The target is a YybH family protein from unclassified Tateyamaria.

Target sequence: MTDRADIEALFDTYLSRWNARDFPGMASLFTEPTIYMTESGPLPIASRQEMEAMFRNKFAELDDQGFDHTEIGGITVSQCDAKTAFLEMNQVRRLRSDGSAMDELDAIYVCSKTPEGWRFAVVIGAWLDWRQRSEFLGETV

Starting nanobody (VHH), numbered sequentially along the chain: QLQLVESGGGLVQAGGSMRLSCAASRNIDGYLVGWHRQAPGKQRELVAKIFGSTTDYADSVKGRFTISRDNTKNTVYLQMNSLKVEDTAVYYCAALLLDFRPPYWGQGTQVTVSS

In silico complex, binder last:
């Protein structure tokens, strides 16, 4: 099986577990540590236990807003070398049961080939309105 | 809706210590929590942040301030030592769920450092 096919399978597995709310299963797809790129700089998430806790709280917030499932318009895999690739996800839509969108974003995940297979190592969110969302640094009220 | 309530501010002499608390209305284990401050006439600035076991600090407070948390109390602390007059500000707690906006903000607690 090619590295591209394995990375696409990693993505398919992640989306499936995300939509199934399989939080431990989602967290197992990430390296320890995982780096989240935030507006206050890179944030290491040290363990899969910490990743799982983040997912549980994210879904609690999403469920409060009527979240049903996520659909993704498309992906692009760009392999950098034998052990590093970029997975781009476009039109990531978080949907309610009536099909209305709660939000839409793009994302870039850096993938790393580990002894156990391909895993996500870096998470980058590509918010279309990122300037208006930069509140954590105290720039807006 | 996550609610954050700061406490522990007040008046303190330069060189002294003070501990701020940020009590959350529910489990904050999966949130990026930050302490921010705003001095009169200045922009709000991030002072310290914590996610799980990872902490980071602004250069101006590194070595003097320590952020920590107690998940059993849903509370994040800011221990402030060797306080300077320049640390005088309203201190705010904020919590951010990664890939989700906007942050939740507390109402702030005043810290006044007198010479």
């Amino acid at each position: 099986m090619t590295d591209r096919a394995d990375i696409e399978a990693l993505f398919d597995t992640y989306l499936s577990r995300w939509n199934a709310r399989d939080f431990p299963g989602m967290a197992s797809l990430f390296t320890e540590p995982t780096i989240y790129m935030t507006e206050s700089g890179p944030l290491p998430i040290a363990s899969r236990q910490e990743m799982e806790a983040m997912f549980r709280n994210k879904f609690a917030e999403l469920d409060d807003q009527g979240f049903d499932h996520t659909e993704i318009g498309g992906i692009t895999v760009s392999q950098c070398d034998a052990k590093t690739a970029f997975l781009e996800m476009n039109q990531v839509r978080r949907l309610r049961s009536d099909g209305s969108a709660m939000d839409e974003l793009d994302a870039i995940y850096v993938c790393s080939k580990t002894p156990e297979g391909w895993r996500f190592a870096v998470v980058i969110g590509a918010w279309l309105d990122w300037r208006q969302r930069s509140e954590f640094l105290g720039e807006t009220v | 809706q996550l609610q954050l309530v700061e406490s522990g501010g007040g008046l303190v002499q330069a060189g002294g210590s003070m501990r701020l608390s940020c009590a959350a209305s529910r489990n904050i284990d999966g949130y990026l929590v930050g302490w921010h401050r705003q001095a009169p006439g200045k922009q709000r600035e991030l002072v310290a942040k914590i996610f799980g076991s990872t902490t980071d600090y602004a250069d101006s407070v590194k070595g003097r301030f320590t952020i920590s948390r107690d998940n059993t109390k849903n509370t994040v602390y800011l221990q402030m030592n060797s306080l300077k007059v320049e640390d005088t500000a309203v201190y705010y707690c904020a919590a951010l769920l990664l890939d989700f906006r906007p942050p939740y903000w507390g109402q702030g607690t005043q810290v006044t450092v007198s010479s």

All structures and binding outcomes here are computed predictions about the interface, and none has been checked by experiment.

What does Y104N do to the binder's CDR3, where the tyrosine lies against target E61 and forms a hydrogen bond with it?

Prediction: Binding is reduced, so the starting sequence remains the working design. N104 keeps no lasting contact with the target, and binder F51 also loses its contact with target M54. Asparagine can form hydrogen bonds, but it is probably too short to reach E61 as the tyrosine does.

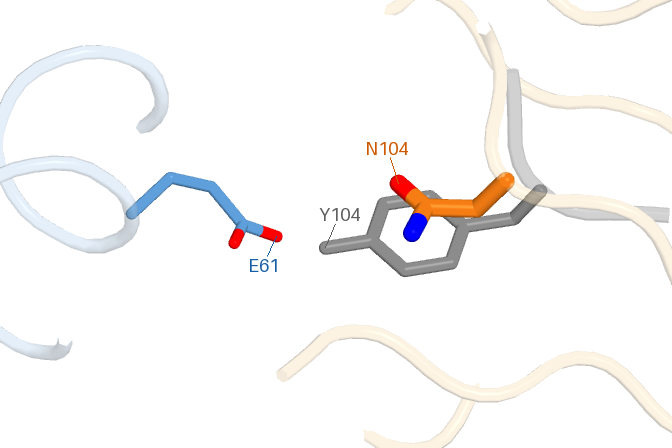
Y104N beside target E61, with the old side chain in gray, the new one in orange and the target residue in blue. Here and below, any dashes link polar atoms that lie close in one sampled model; a bond that most other predictions lack is treated as absent in the text.

Binder G30 in CDR1 only grazes target A53, M54 and N57, so how does the G30S mutant fare?

Prediction: It is far inferior by the score, and it cannot be placed reliably on the target. Glycine may be needed because it leaves room for the nearby target helix, or because it allows a backbone shape that serine disfavors.

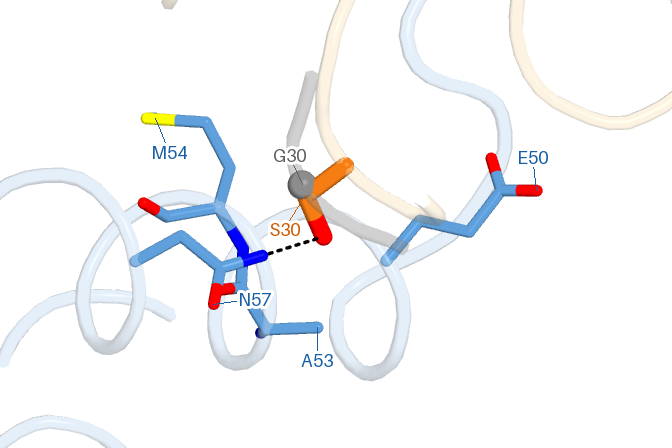
G30S with target E50, A53, M54 and N57.

What follows from L97S, a change to a CDR3 leucine that rests against target N57, K58 and E61?

Prediction: Binding is reduced. The bound arrangement is uncertain, so no contacts can be assigned to the serine. Although these target residues have polar ends, their carbon stems offer a surface for a nonpolar side chain, and a small, polar serine probably covers it poorly.

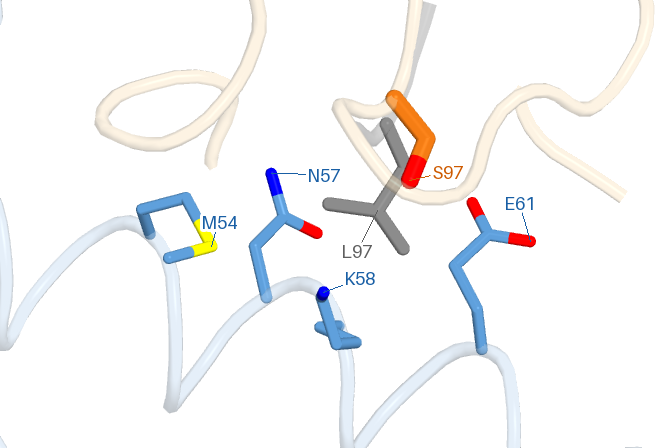
L97S with target M54, N57, K58 and E61.

How does L32W affect the binder, given that this CDR1 leucine touches target L43 and F136?

Prediction: The change greatly reduces predicted binding, and no dependable model of the complex emerges. Tryptophan is hydrophobic like its would-be partners, so size is the likelier problem. Its rigid double ring may not fit the space that leucine occupies.

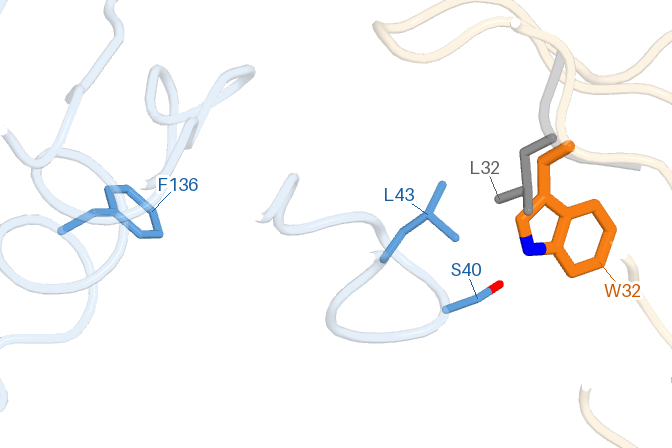
L32W with target S40, L43 and F136.

In CDR2, F51 sits against target L43, I45 and M54, so what happens when F51Y adds a hydroxyl to the ring?

Prediction: This mutant is far inferior to the working design by the score. Its position on the target is unresolved. The phenylalanine's partners are all nonpolar, and a hydroxyl pushed among them could be both crowded and deprived of water.

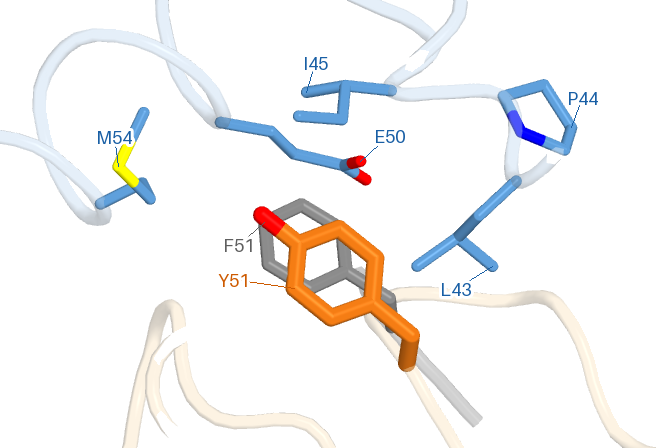
F51Y with target L43, P44, I45, E50 and M54.

What is the effect of F100D, which puts an acid in place of a CDR3 ring that contacts target E61 and L62?

Prediction: Binding is reduced. D100 trades the ring's contacts for a salt bridge with target R94, while binder Y31 settles against target E61. A negative charge near E61, and next to the binder's own D99, may cost more than the new bridge returns.

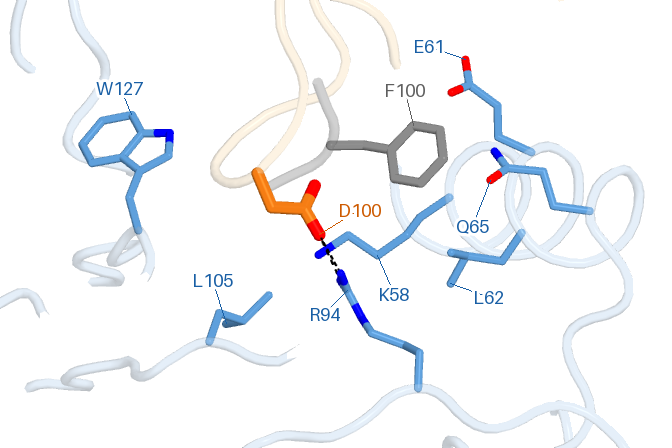
F100D among target residues including K58, E61, L62 and R94.

How does F51M fare, with methionine replacing the CDR2 ring that meets target L43, I45 and M54?

Prediction: Binding is sharply reduced, and the mutant has no trustworthy placement. Nonpolar character alone appears insufficient here. Taken with F51Y, this suggests that the target patch prefers the flat shape of phenylalanine, with no polar group at its tip.

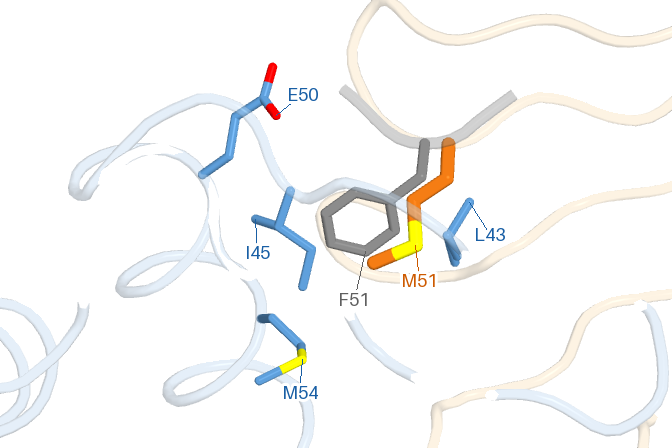
F51M with target L43, I45, E50 and M54.

Binder S53 in CDR2 hydrogen-bonds to target E50 through both its backbone and its side chain, so what does S53Y do?

Prediction: By the score it is far inferior, and how it would sit on the target is unclear. Tyrosine retains a hydroxyl but carries it much farther from the backbone. It probably cannot reproduce serine's compact hold on E50, and its ring may crowd the loop.

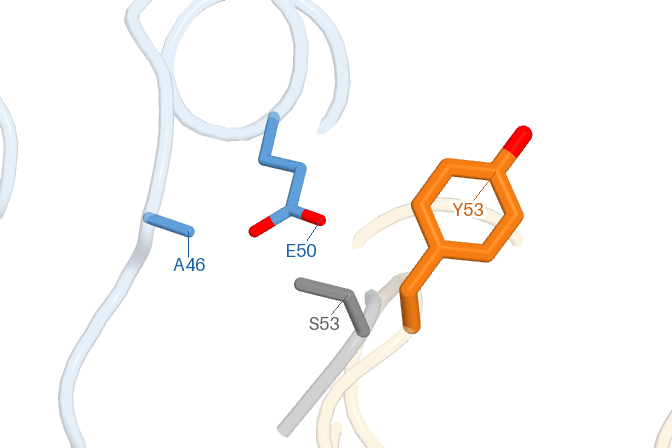
S53Y with target A46 and E50.

What comes of L98F, at a CDR3 leucine nestled against target Y36 and L43?

Prediction: A large reduction in predicted binding follows, with no reliable bound structure to inspect. Both partners lie on target strands, which may have little freedom to make way for a broader, stiffer side chain.

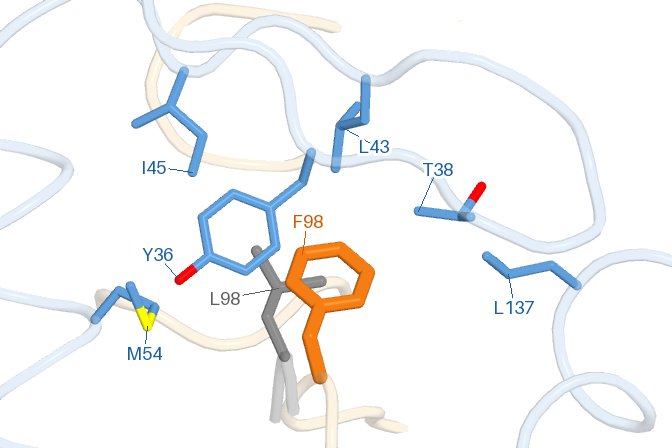
L98F among target residues including Y36, T38, L43 and M54.

What if F100K puts a positive charge where the CDR3 phenylalanine leans on target E61 and L62?

Prediction: Binding is essentially unchanged, and the starting sequence is still the working design. K100 finds no consistent partner, but neighboring binder D99 gains packing against target K58 and a salt bridge with target R94. These gains may offset the loss of the ring.

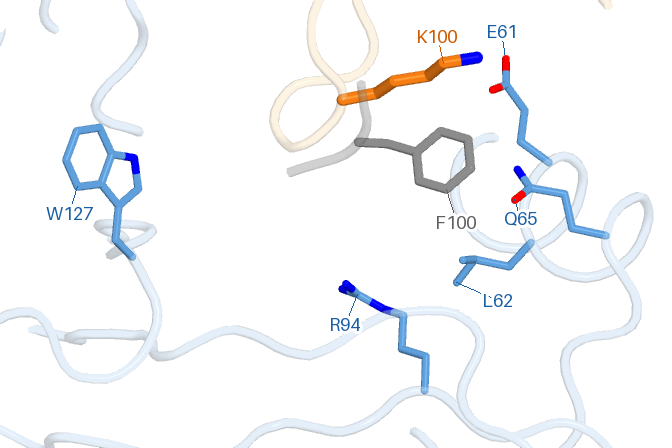
F100K with target E61, L62, Q65, R94 and W127.

How does the binder respond to L97V, which shortens the CDR3 side chain lying along target N57, K58 and E61?

Prediction: Binding is improved, and the L97V mutant becomes the working design. V97 still contacts K58 and E61 but no longer N57, and binder R101 gains packing and a salt bridge with target E39. Set beside L97S, the result suggests that a shorter side chain suits this spot provided it stays nonpolar. Valine's branching near the backbone may also help shape the loop.

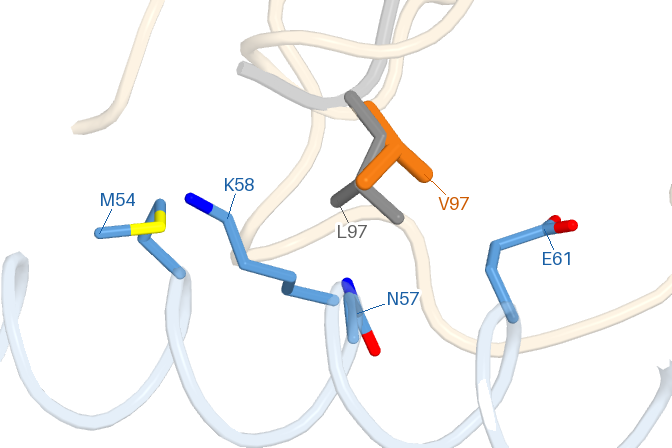
L97V with target M54, N57, K58 and E61.

With L97V in place, what does P102N do at a CDR3 proline that has no persistent contact with the target?

Prediction: The mutant is superior by the score, so the working design is now L97V+P102N. N102 only brushes target E135. Compared with L97V alone, binder L32 and H36 gain contact with target F136, and H36 hydrogen-bonds to its backbone, while binder R101 lets go of target E39. The benefit is probably indirect, with the removal of proline freeing the loop so that the binder can settle around F136.

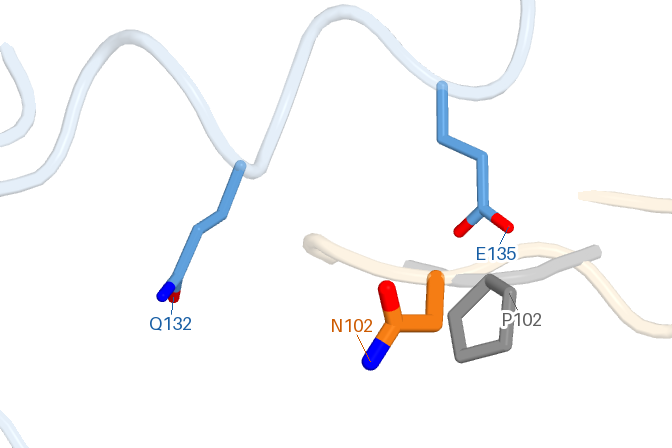
P102N with target Q132 and E135.

What does F100K do in this working design, where the CDR3 ring still contacts target E61 and L62?

Prediction: This time predicted binding is greatly reduced, and F100 stays. The lysine makes only glancing contact with target E61 and Q65. Binder framework residues H36 and L46 lose their packing against target F136, and binder D99 loses its packing against target Y36. The altered loop may depend more on the ring as an anchor, which would explain why a change tolerated in the starting sequence is costly here.

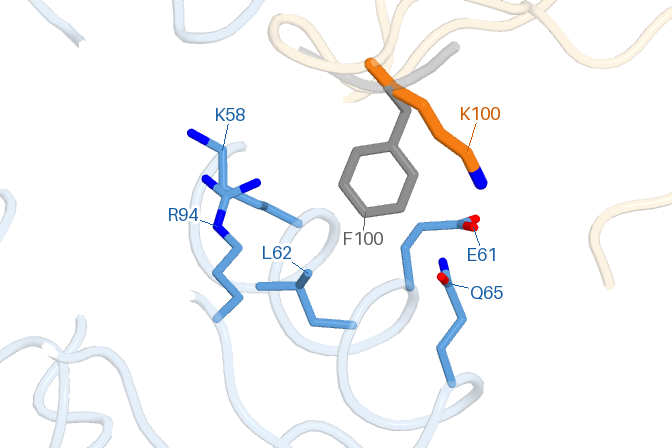
F100K with target K58, E61, L62, Q65 and R94.

Binder G52 in CDR2 scarcely reaches target E50, so what is the result of giving it a side chain with G52N?

Prediction: The mutant is inferior by the score. N52 lies against E50 and hydrogen-bonds to it, binder N27 gains a hydrogen bond to target N57, and binder D29 meets target A53. However, binder K49 loses a hydrogen bond to target S40, binder F51 leaves target M54, and the backbone of binder S53 releases E50. The new side chain seems to make its contacts by displacing a better CDR2 arrangement.

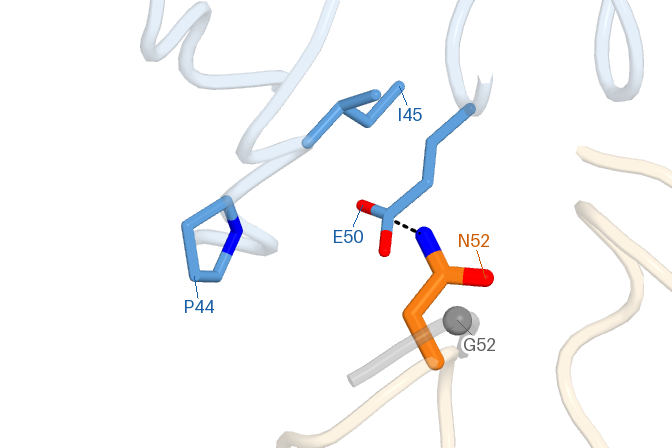
G52N with target P44, I45 and E50.

What happens with Y31H, at a CDR1 tyrosine that rests on target N57 and hydrogen-bonds to target E61?

Prediction: Binding is greatly improved, and Y31H joins the working design. H31 gives up the bond to E61 but stays against N57, now hydrogen-bonding to it through both backbone and side chain. Binder N27 and the backbone of binder G30 also gain hydrogen bonds to N57. The smaller ring probably lets CDR1 close around this asparagine, whose amide can both donate and accept hydrogen bonds.

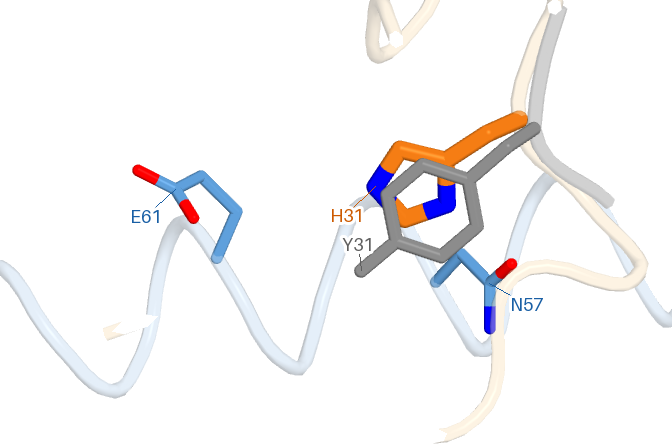
Y31H with target N57 and E61.

How does N102D fare, adding a negative charge where the CDR3 asparagine lightly touches target E135?

Prediction: Binding is about the same, and the working design keeps N102. D102 has no stable target contact. Elsewhere, the backbone of binder L98 gains a hydrogen bond to target K58, and binder R101 comes against target W127. This fits the idea that the earlier gain at this position owes more to removing proline than to a particular interaction of asparagine.

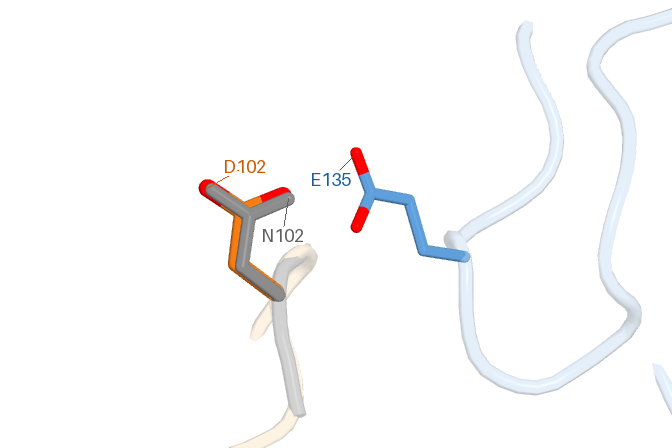
N102D with target E135.

In CDR2, K49 hydrogen-bonds to the backbone and side chain of target S40 and contacts target F136, so what does K49L do?

Prediction: The change leaves predicted binding effectively unchanged and is not carried forward. L49 retains only a faint contact with S40. The contacts do not explain why losing the lysine's interactions costs so little.

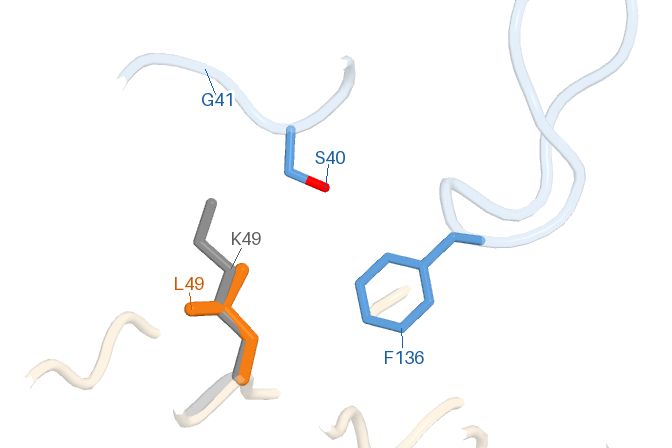
K49L with target S40, G41 and F136.

Which design is best overall?

It is Y31H+L97V+P102N, which is far superior to the starting nanobody by the score and has a confidently predicted interface.

Final sequence: QLQLVESGGGLVQAGGSMRLSCAASRNIDGHLVGWHRQAPGKQRELVAKIFGSTTDYADSVKGRFTISRDNTKNTVYLQMNSLKVEDTAVYYCAALVLDFRNPYWGQGTQVTVSS

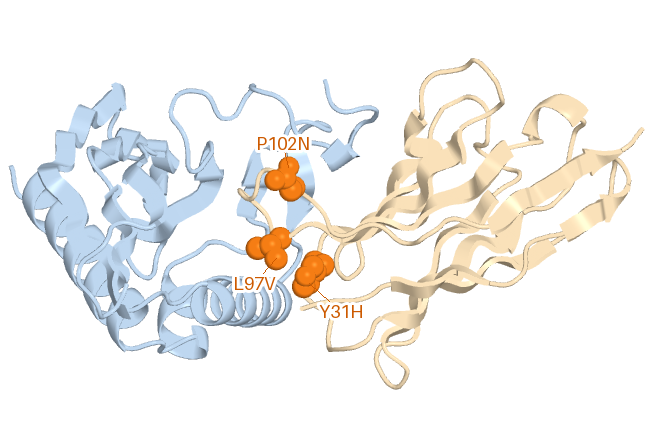
The whole final complex, with the target in pale blue, the binder in pale orange and the side chains of Y31H+L97V+P102N as orange spheres.

What does this target want from a binder?

The predictions favor a CDR1 that fits closely around target N57, with histidine at binder position 31, glycine at 30, and further hydrogen bonds from N27 and the loop's backbone. Farther along that target helix, they favor a compact nonpolar valine at binder position 97 against target K58 and E61, and a tyrosine at 104 that reaches E61. Phenylalanine is the safest choice at binder position 100, beside target E61 and L62. Position 102 does better with asparagine than with proline, and aspartate serves about as well as asparagine.

On the target's nonpolar surface, the predictions favor a close match of shape. Binder F51 covers target L43, I45 and M54, and binder L98 meets target Y36, L43 and M54. Target F136 is surrounded by binder L32, H36, L46, K49, A94, L96 and P103, so the framework shares this part of the interface with the loops, although position 49 tolerates leucine. Near target E50, the small binder residues G52 and S53 are preferred.

The predictions argue against larger side chains at binder positions 30, 32, 52, 53 and 98, against tyrosine or methionine at 51, and against short polar residues at 97 and 104. Charge at 100 is risky, and its effect can depend on the rest of the loop. A new hydrogen bond or salt bridge does not by itself improve predicted binding, so each is best weighed against the contacts it displaces.